How does a small helical protein hold on to strands and loops where greasy side chains lie among amides and charges? It must cover the nonpolar surface while repaying polar groups for the water they lose. Our target is a PaaI family thioesterase from Oceanospirillaceae, and our binder has 67 residues. Every structure and verdict here is computed from a predicted interface, not measured.

Target: MNINHEQVLVAKCVNGKLTSVRVDVSPITQELGMVIESAEAGNLLLSFELGEQYSQGNHVIQGGAVTMALDAGLAFSALSMIKDGQSVATLNMQTQFFKPVHPGKVWVRAKVDKPGRNIMFCSAQLVDKDDRVLATAQSPLQVINL

Starting binder: SNEDEEERKEAIRDDLEGLRAFLKENPGSSIVKSFIKSALKVISSMPESEISEESKELIKELKEMVN

The predicted pose of the binder on its target:
Amino acid sequence: MNINHEQVLVAKCVNGKLTSVRVDVSPITQELGMVIESAEAGNLLLSFELGEQYSQGNHVIQGGAVTMALDAGLAFSALSMIKDGQSVATLNMQTQFFKPVHPGKVWVRAKVDKPGRNIMFCSAQLVDKDDRVLATAQSPLQVINL
Amino acid sequence: SNEDEEERKEAIRDDLEGLRAFLKENPGSSIVKSFIKSALKVISSMPESEISEESKELIKELKEMVN
Repeated sequence: MNINHEQVLVAKCVNGKLTSVRVDVSPITQELGMVIESAEAGNLLLSFELGEQYSQGNHVIQGGAVTMALDAGLAFSALSMIKDGQSVATLNMQTQFFKPVHPGKVWVRAKVDKPGRNIMFCSAQLVDKDDRVLATAQSPLQVINL
Repeated sequence: SNEDEEERKEAIRDDLEGLRAFLKENPGSSIVKSFIKSALKVISSMPESEISEESKELIKELKEMVN
């Protein structure tokens, strides 16, 4: 049976009520400094370190990098709702940018708005230290069996 | 197995019922309509044996609601 190591990690965090768990299961999550700050089924708080390497040279993080953090949030919220031996696939994503994101630590609140056995609708908000919403995203995610 | 097939049929029907409820709770939402369209595309690609007659009726209803 193939294993999604991200799903296993998320399940461990949910079941154990773990906090502040570094996500180092892949190069991209390591690069983004991804942390599961808290996790309940379908409801996650994540944090990321978006450094100057993602800036457009004007001390503003490129929208694609903001989107990577939101995408991780969407995916991980869905992973918290599936069983071992399953994974999720992003079908598409809509992103809204409201305010500039500056280099540094950001947080993503991600949730499953509509659970399902084959398809889930998820949403995420990227916020700053003062809980101001800087960007949002929504995605349908397909549940796949490995 | 036939038991697994019946379980997958039930899952598809339940998903479709949930999609209908979600759309009704969010009337006029273009984001939710887009989600429903994506979900219907995925469900349409599933084996015909896993699509019950009730599911076919739900799919037809949902397509009308999002068009």

Each mutant carries swaps in the binder and is compared with the reference, the best design so far.

Will G18L let the binder engage the target more strongly?

Result: No, about as strongly, by prediction. G18, in the first helix, only grazes target K114, and leucine merely brushes target P115 and G116. Binder E25 gains a salt bridge to target K114, with no net benefit. We keep glycine.

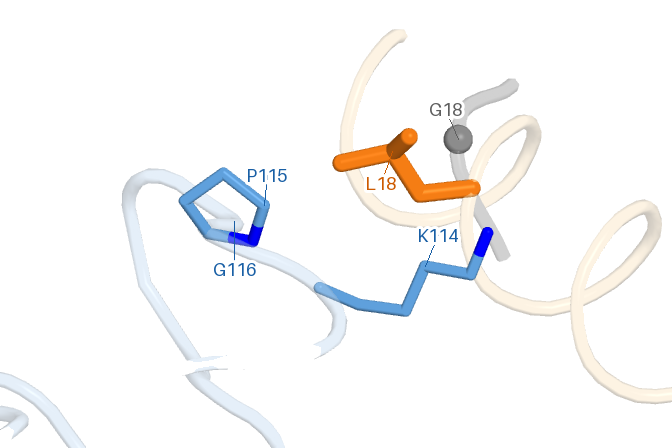
G18L near target K114, P115 and G116, with the old side chain gray, the new one orange and target residues blue. Only one of the repeated predictions is pictured each time, with dashes for its possible hydrogen bonds; a bond that most other predictions lack is treated as absent in the text.

Does A11W+F35L compromise recognition of the target?

Result: Yes, predicted recognition is severely compromised. A11 lay against target R117, while F35, in the second helix, covered target I119, M120, F121 and P140. The mutant cannot be placed reliably, and we cannot say which swap is responsible.

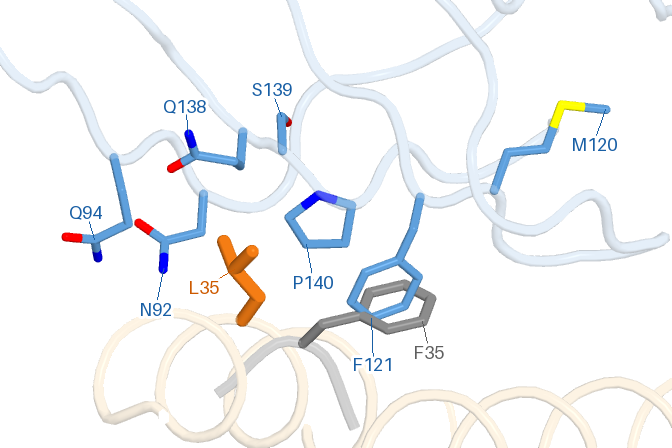
F35L with target N92, Q94, F121 and P140.

Would D15L hurt the binder's grip?

Result: Yes, it is expected to weaken binding greatly. D15, in the first helix, hydrogen-bonds to the loop backbone at target R117 and N118, and to the N118 side chain. Leucine cannot make those bonds, which probably explains why no dependable bound arrangement emerges.

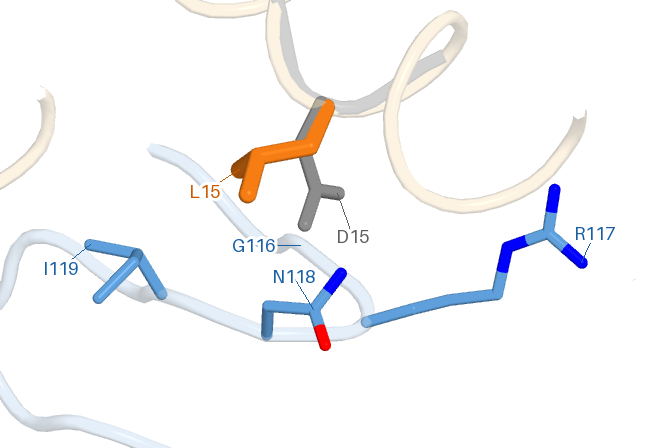
D15L laid onto the earlier pose, beside target G116 to I119.

Would L19M bind better or worse than the reference?

Result: Better, in the model. L19 scarcely reaches target K114, whereas flexible, unbranched methionine settles against target I119 and F121, plausibly improving the nonpolar fit. Binder D15 adds a backbone hydrogen bond to target I119, and binder E25 pairs with target K114, although binder I31 and F35 give up some contacts. This becomes the reference.

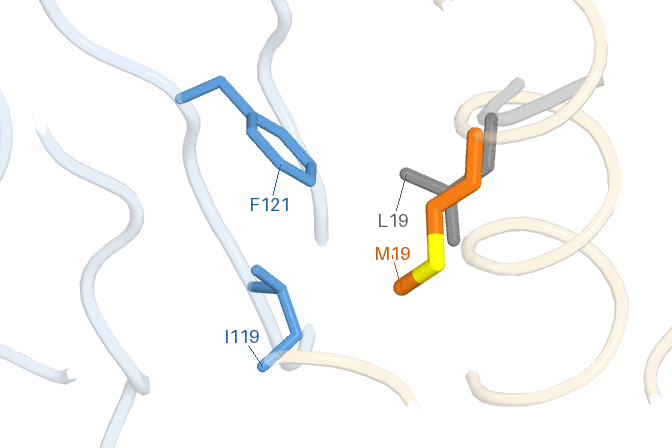
L19M with target I119 and F121.

What of M19I: does it favour or disfavour binding?

Result: It is predicted to do neither. Isoleucine keeps target F121 but loses target I119, and binder E25 loses its salt bridge. Apparently those losses are tolerable. Methionine stays.

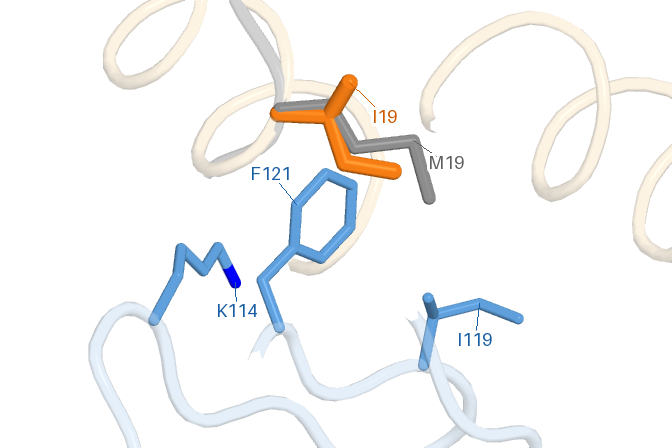
M19I with target K114, I119 and F121.

With M19 in place, does D15L favour binding or disfavour it?

Result: It strongly disfavours predicted binding. The aspartate now bonds to the backbone of target R117, N118 and I119, acting as carboxylates often do over a loop's NH groups. With leucine, the binder again finds no reliable placement.

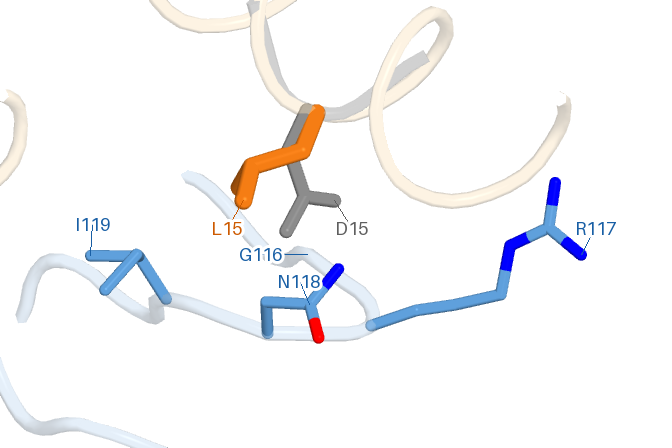
D15L overlaid on the earlier pose at target G116 to I119.

Will A11V let the binder engage the target more strongly?

Result: No, less strongly, the prediction says. Valine touches target R117 just as alanine does, but binder D15 loses its bond to the target I119 backbone. Perhaps the branched side chain nudges the helix off the loop.

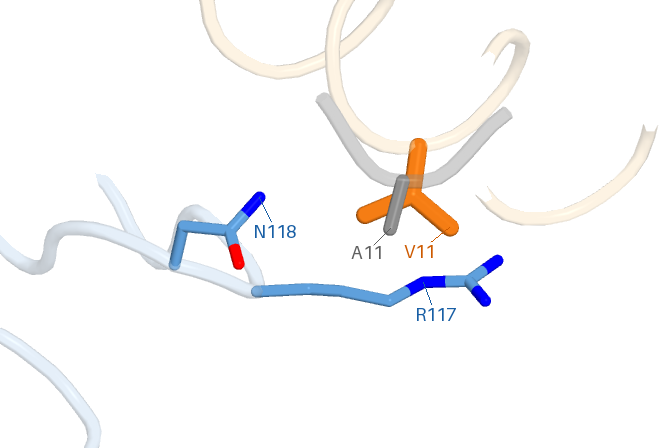
A11V beside target R117 and N118.

Does E7K+D15P compromise recognition?

Result: Yes, badly in the model, which yields no trustworthy complex. E7 only skims target R117, and lysine brings a like charge there. Proline removes D15's hydrogen bonds and tends to disrupt helices. Losing the aspartate could suffice, though the swaps are not separated here.

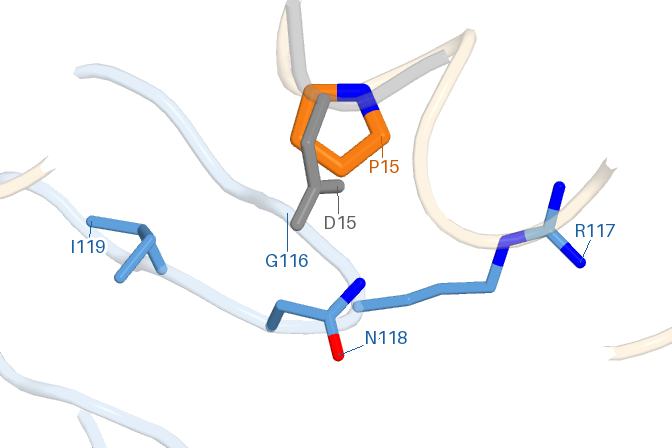
D15P laid onto the earlier pose, near target G116 to I119.

Would A21Y+F35Y hurt the binder's grip?

Result: Yes, predicted binding falls sharply. A21 was marginally in reach of target K114, and Y21 finds no lasting partner. Y35 keeps target F121, Q138 and P140 but loses the phenylalanine's contacts with target N92, Q94 and S139. Binder D14 and E25 also lose their salt bridges to target R117 and K114, respectively. Either tyrosine could be to blame.

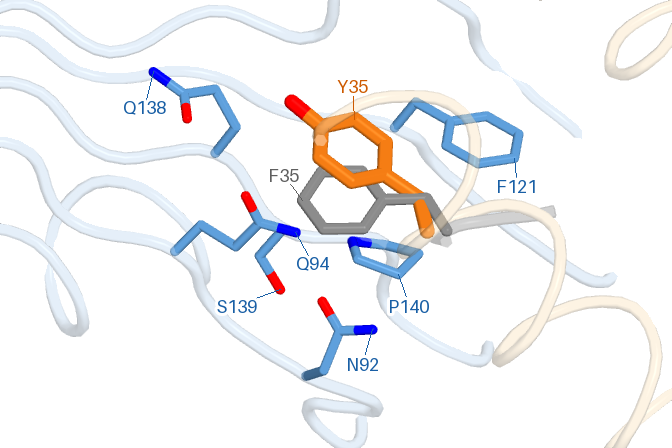
F35Y among target N92, Q94, F121, Q138 and P140.

Would V42Y bind better or worse than the reference?

Result: Far worse, as modelled. V42, in the second helix, rests against target L91, I119 and Q142, and tyrosine meets the same residues. The contacts alone do not explain the drop, though the ring may be too bulky.

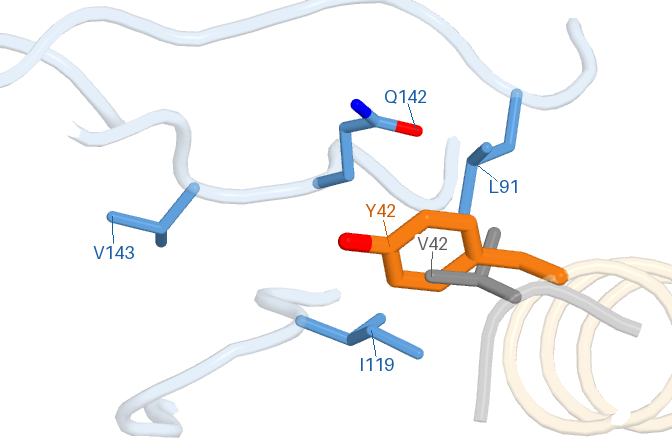
V42Y with target L91, I119 and Q142.

And V42R: does it favour or disfavour binding?

Result: It is computed to disfavour binding heavily. Arginine hydrogen-bonds to target Q142 but abandons target L91 and I119. A long, charged side chain seems a poor substitute for compact nonpolar packing.

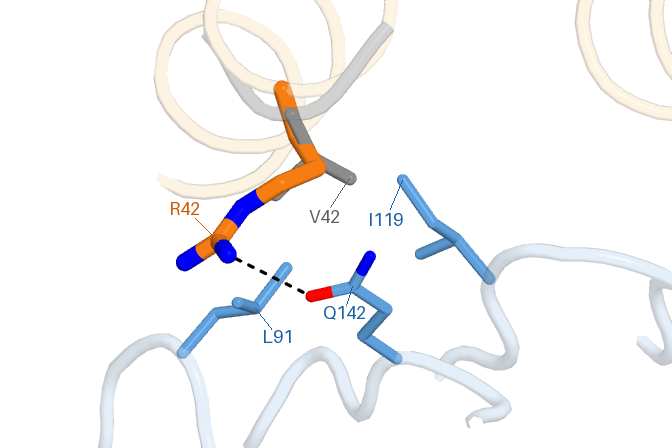
V42R with target L91, I119 and Q142.

Does I31V favour binding or disfavour it?

Result: Neither, the prediction suggests. Both side chains lean on target Q94 from the second helix, so isoleucine's extra carbon appears to contribute little. The reference is unchanged.

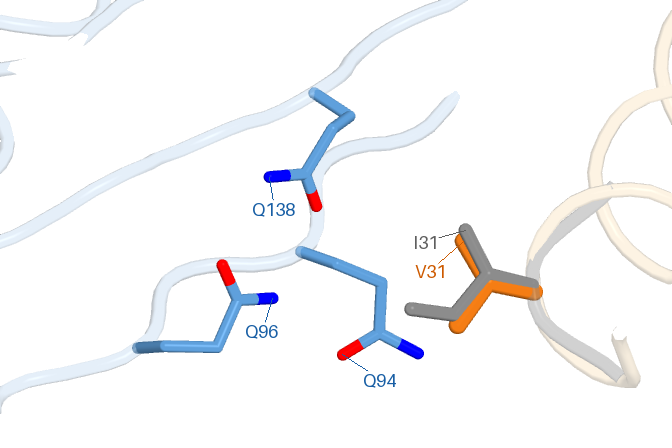
I31V near target Q94, Q96 and Q138.

Will V42W let the binder engage the target more strongly?

Result: No, the model has it engaging far less strongly. Tryptophan keeps valine's partners, hydrogen-bonds to target Q142 and reaches target N118, which binder M46 no longer touches. More contact need not mean a better fit: all three larger residues fare poorly here, suggesting limited room.

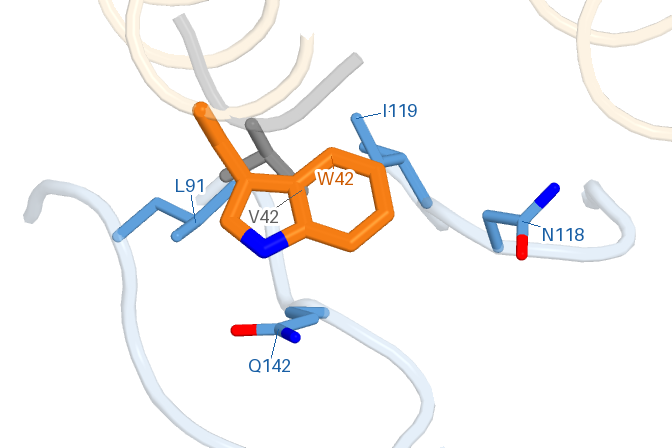
V42W with target L91, N118, I119 and Q142.

Does A21E+I31T compromise recognition?

Result: No, predicted recognition improves. Where alanine hardly reached target K114, glutamate forms a salt bridge. Threonine preserves the contact with target Q94 and adds a hydrogen bond to it. Each swap gives a polar target residue a suitable partner, but we cannot divide the credit. Both enter the reference.

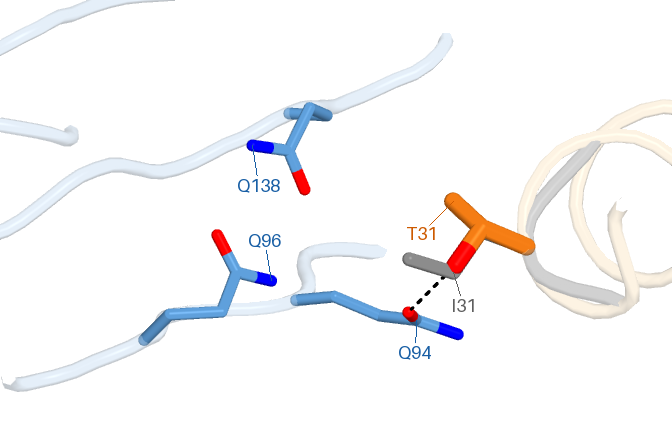
I31T near target Q94, Q96 and Q138.

With E21 and T31 present, would D15L hurt the binder's grip?

Result: Yes, the expected weakening is again severe, with no convincing docked structure. The new polar contacts apparently cannot replace the aspartate's bonds to target R117, N118 and I119.

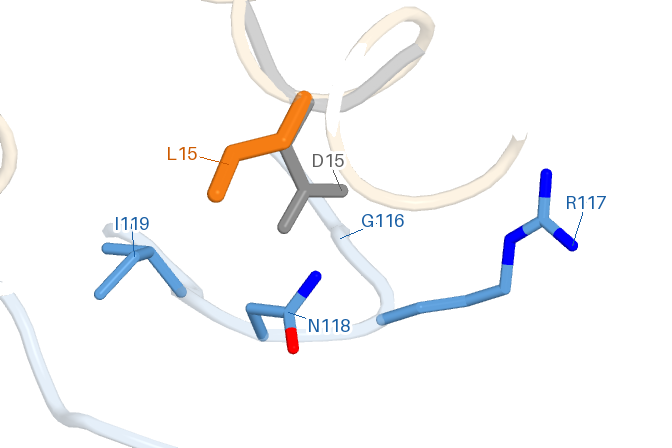
D15L superposed on the earlier pose at target G116 to I119.

Would D15A+S34V bind better or worse than the reference?

Result: Much worse by prediction, and the binder's position becomes uncertain. Alanine cannot reproduce D15's bonds to the target loop, and valine removes the hydroxyl that linked S34 to target N92. Earlier mutants make D15 the likelier cause, but S34V is not tested alone.

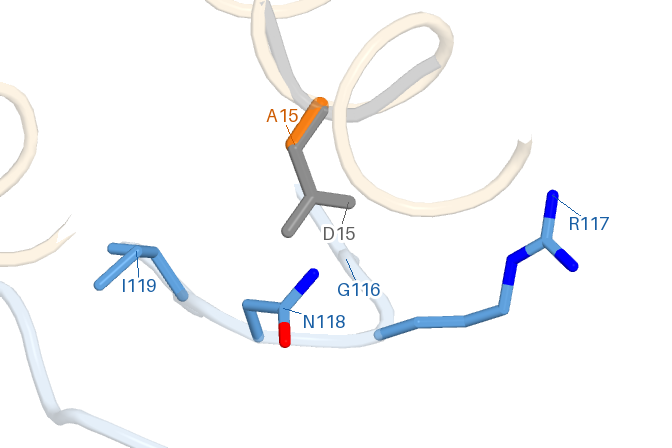
D15A laid onto the earlier pose, beside target G116 to I119.

Consider I36V+S38V: does it favour or disfavour binding?

Result: It does neither, in the model. V36 still touches target F121, as isoleucine did. Position 38 trades a hydrogen bond with target N92 for nonpolar contact with target L91. Binder S34 also lets go of target N92, while binder E7 pairs with target R117, so gains and losses may cancel. Neither swap is kept.

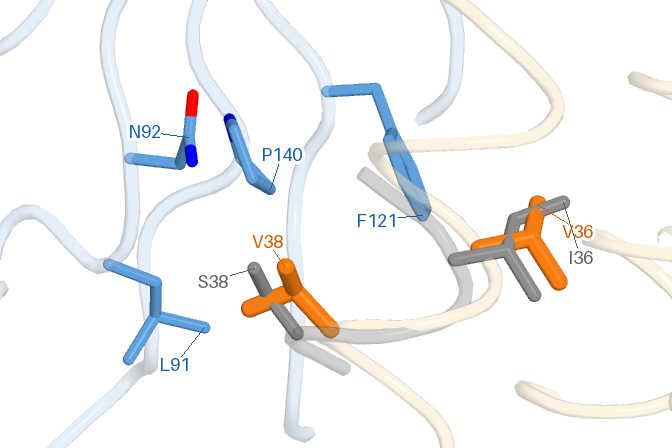
I36V+S38V with target L91, N92, F121 and P140.

Does F35N favour binding or disfavour it?

Result: It favours predicted binding. Phenylalanine spanned target N92, Q94, F121, Q138, S139 and P140, a largely polar patch. Asparagine retains target F121 and P140 and hydrogen-bonds to target Q94, so an amide may suit these surroundings better than a ring. Binder T31 shifts from target Q94 to Q138, and binder A39 gains contact with target F121. This is our new reference.

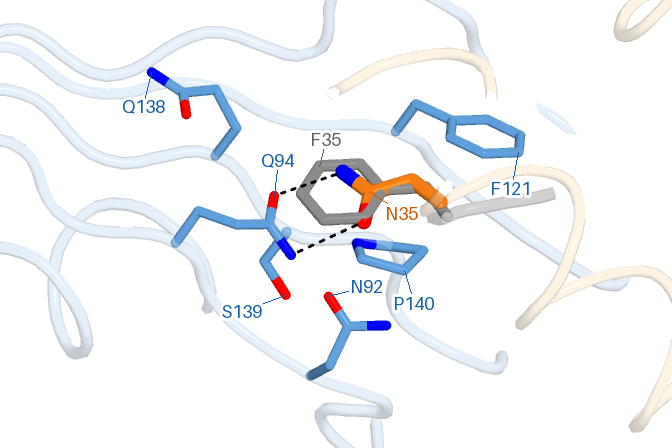
F35N among target N92, Q94, F121, Q138 and P140.

Will M19I+I36V let the binder engage the target more strongly?

Result: No, about as strongly, as computed. Both positions keep touching target F121. Position 19 loses target I119, but binder I43 picks it up and binder N35 bonds to target N92, perhaps compensating. The reference stands.

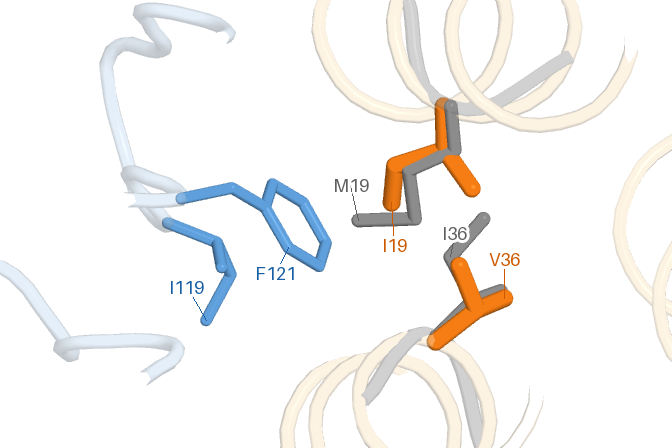
M19I+I36V with target I119 and F121.

The best design overall is L19M+A21E+I31T+F35N. It has a confidently modelled interface and is predicted to bind far better than the start.

Final binder: SNEDEEERKEAIRDDLEGMREFLKENPGSSTVKSNIKSALKVISSMPESEISEESKELIKELKEMVN

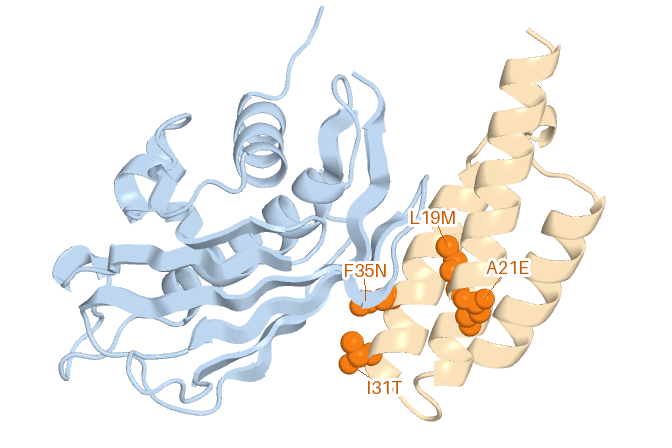
The final complex, with the target pale blue, the binder pale orange and side chains changed from the start as orange spheres.

So what does this target want? Above all, the predictions favour aspartate at binder position 15, bonding to the target backbone from R117 to I119, with a small alanine nearby at 11. Acidic side chains at binder 14, 21 and 25 meet the charges of target R117 and K114.

Over target I119 and F121, they favour nonpolar cover from binder M19, F22, I36 and A39, with isoleucine tolerated at 19 and valine at 36. Compact valine suits binder 42, against target L91, I119 and Q142. Toward target N92, Q94 and Q138, the preferred design offers small polar residues: N35 has the clearest support, alongside T31 and S38.

By these predictions, avoid removing the carboxylate at 15, enlarging 11, or putting a large side chain at 42, even one that adds a hydrogen bond.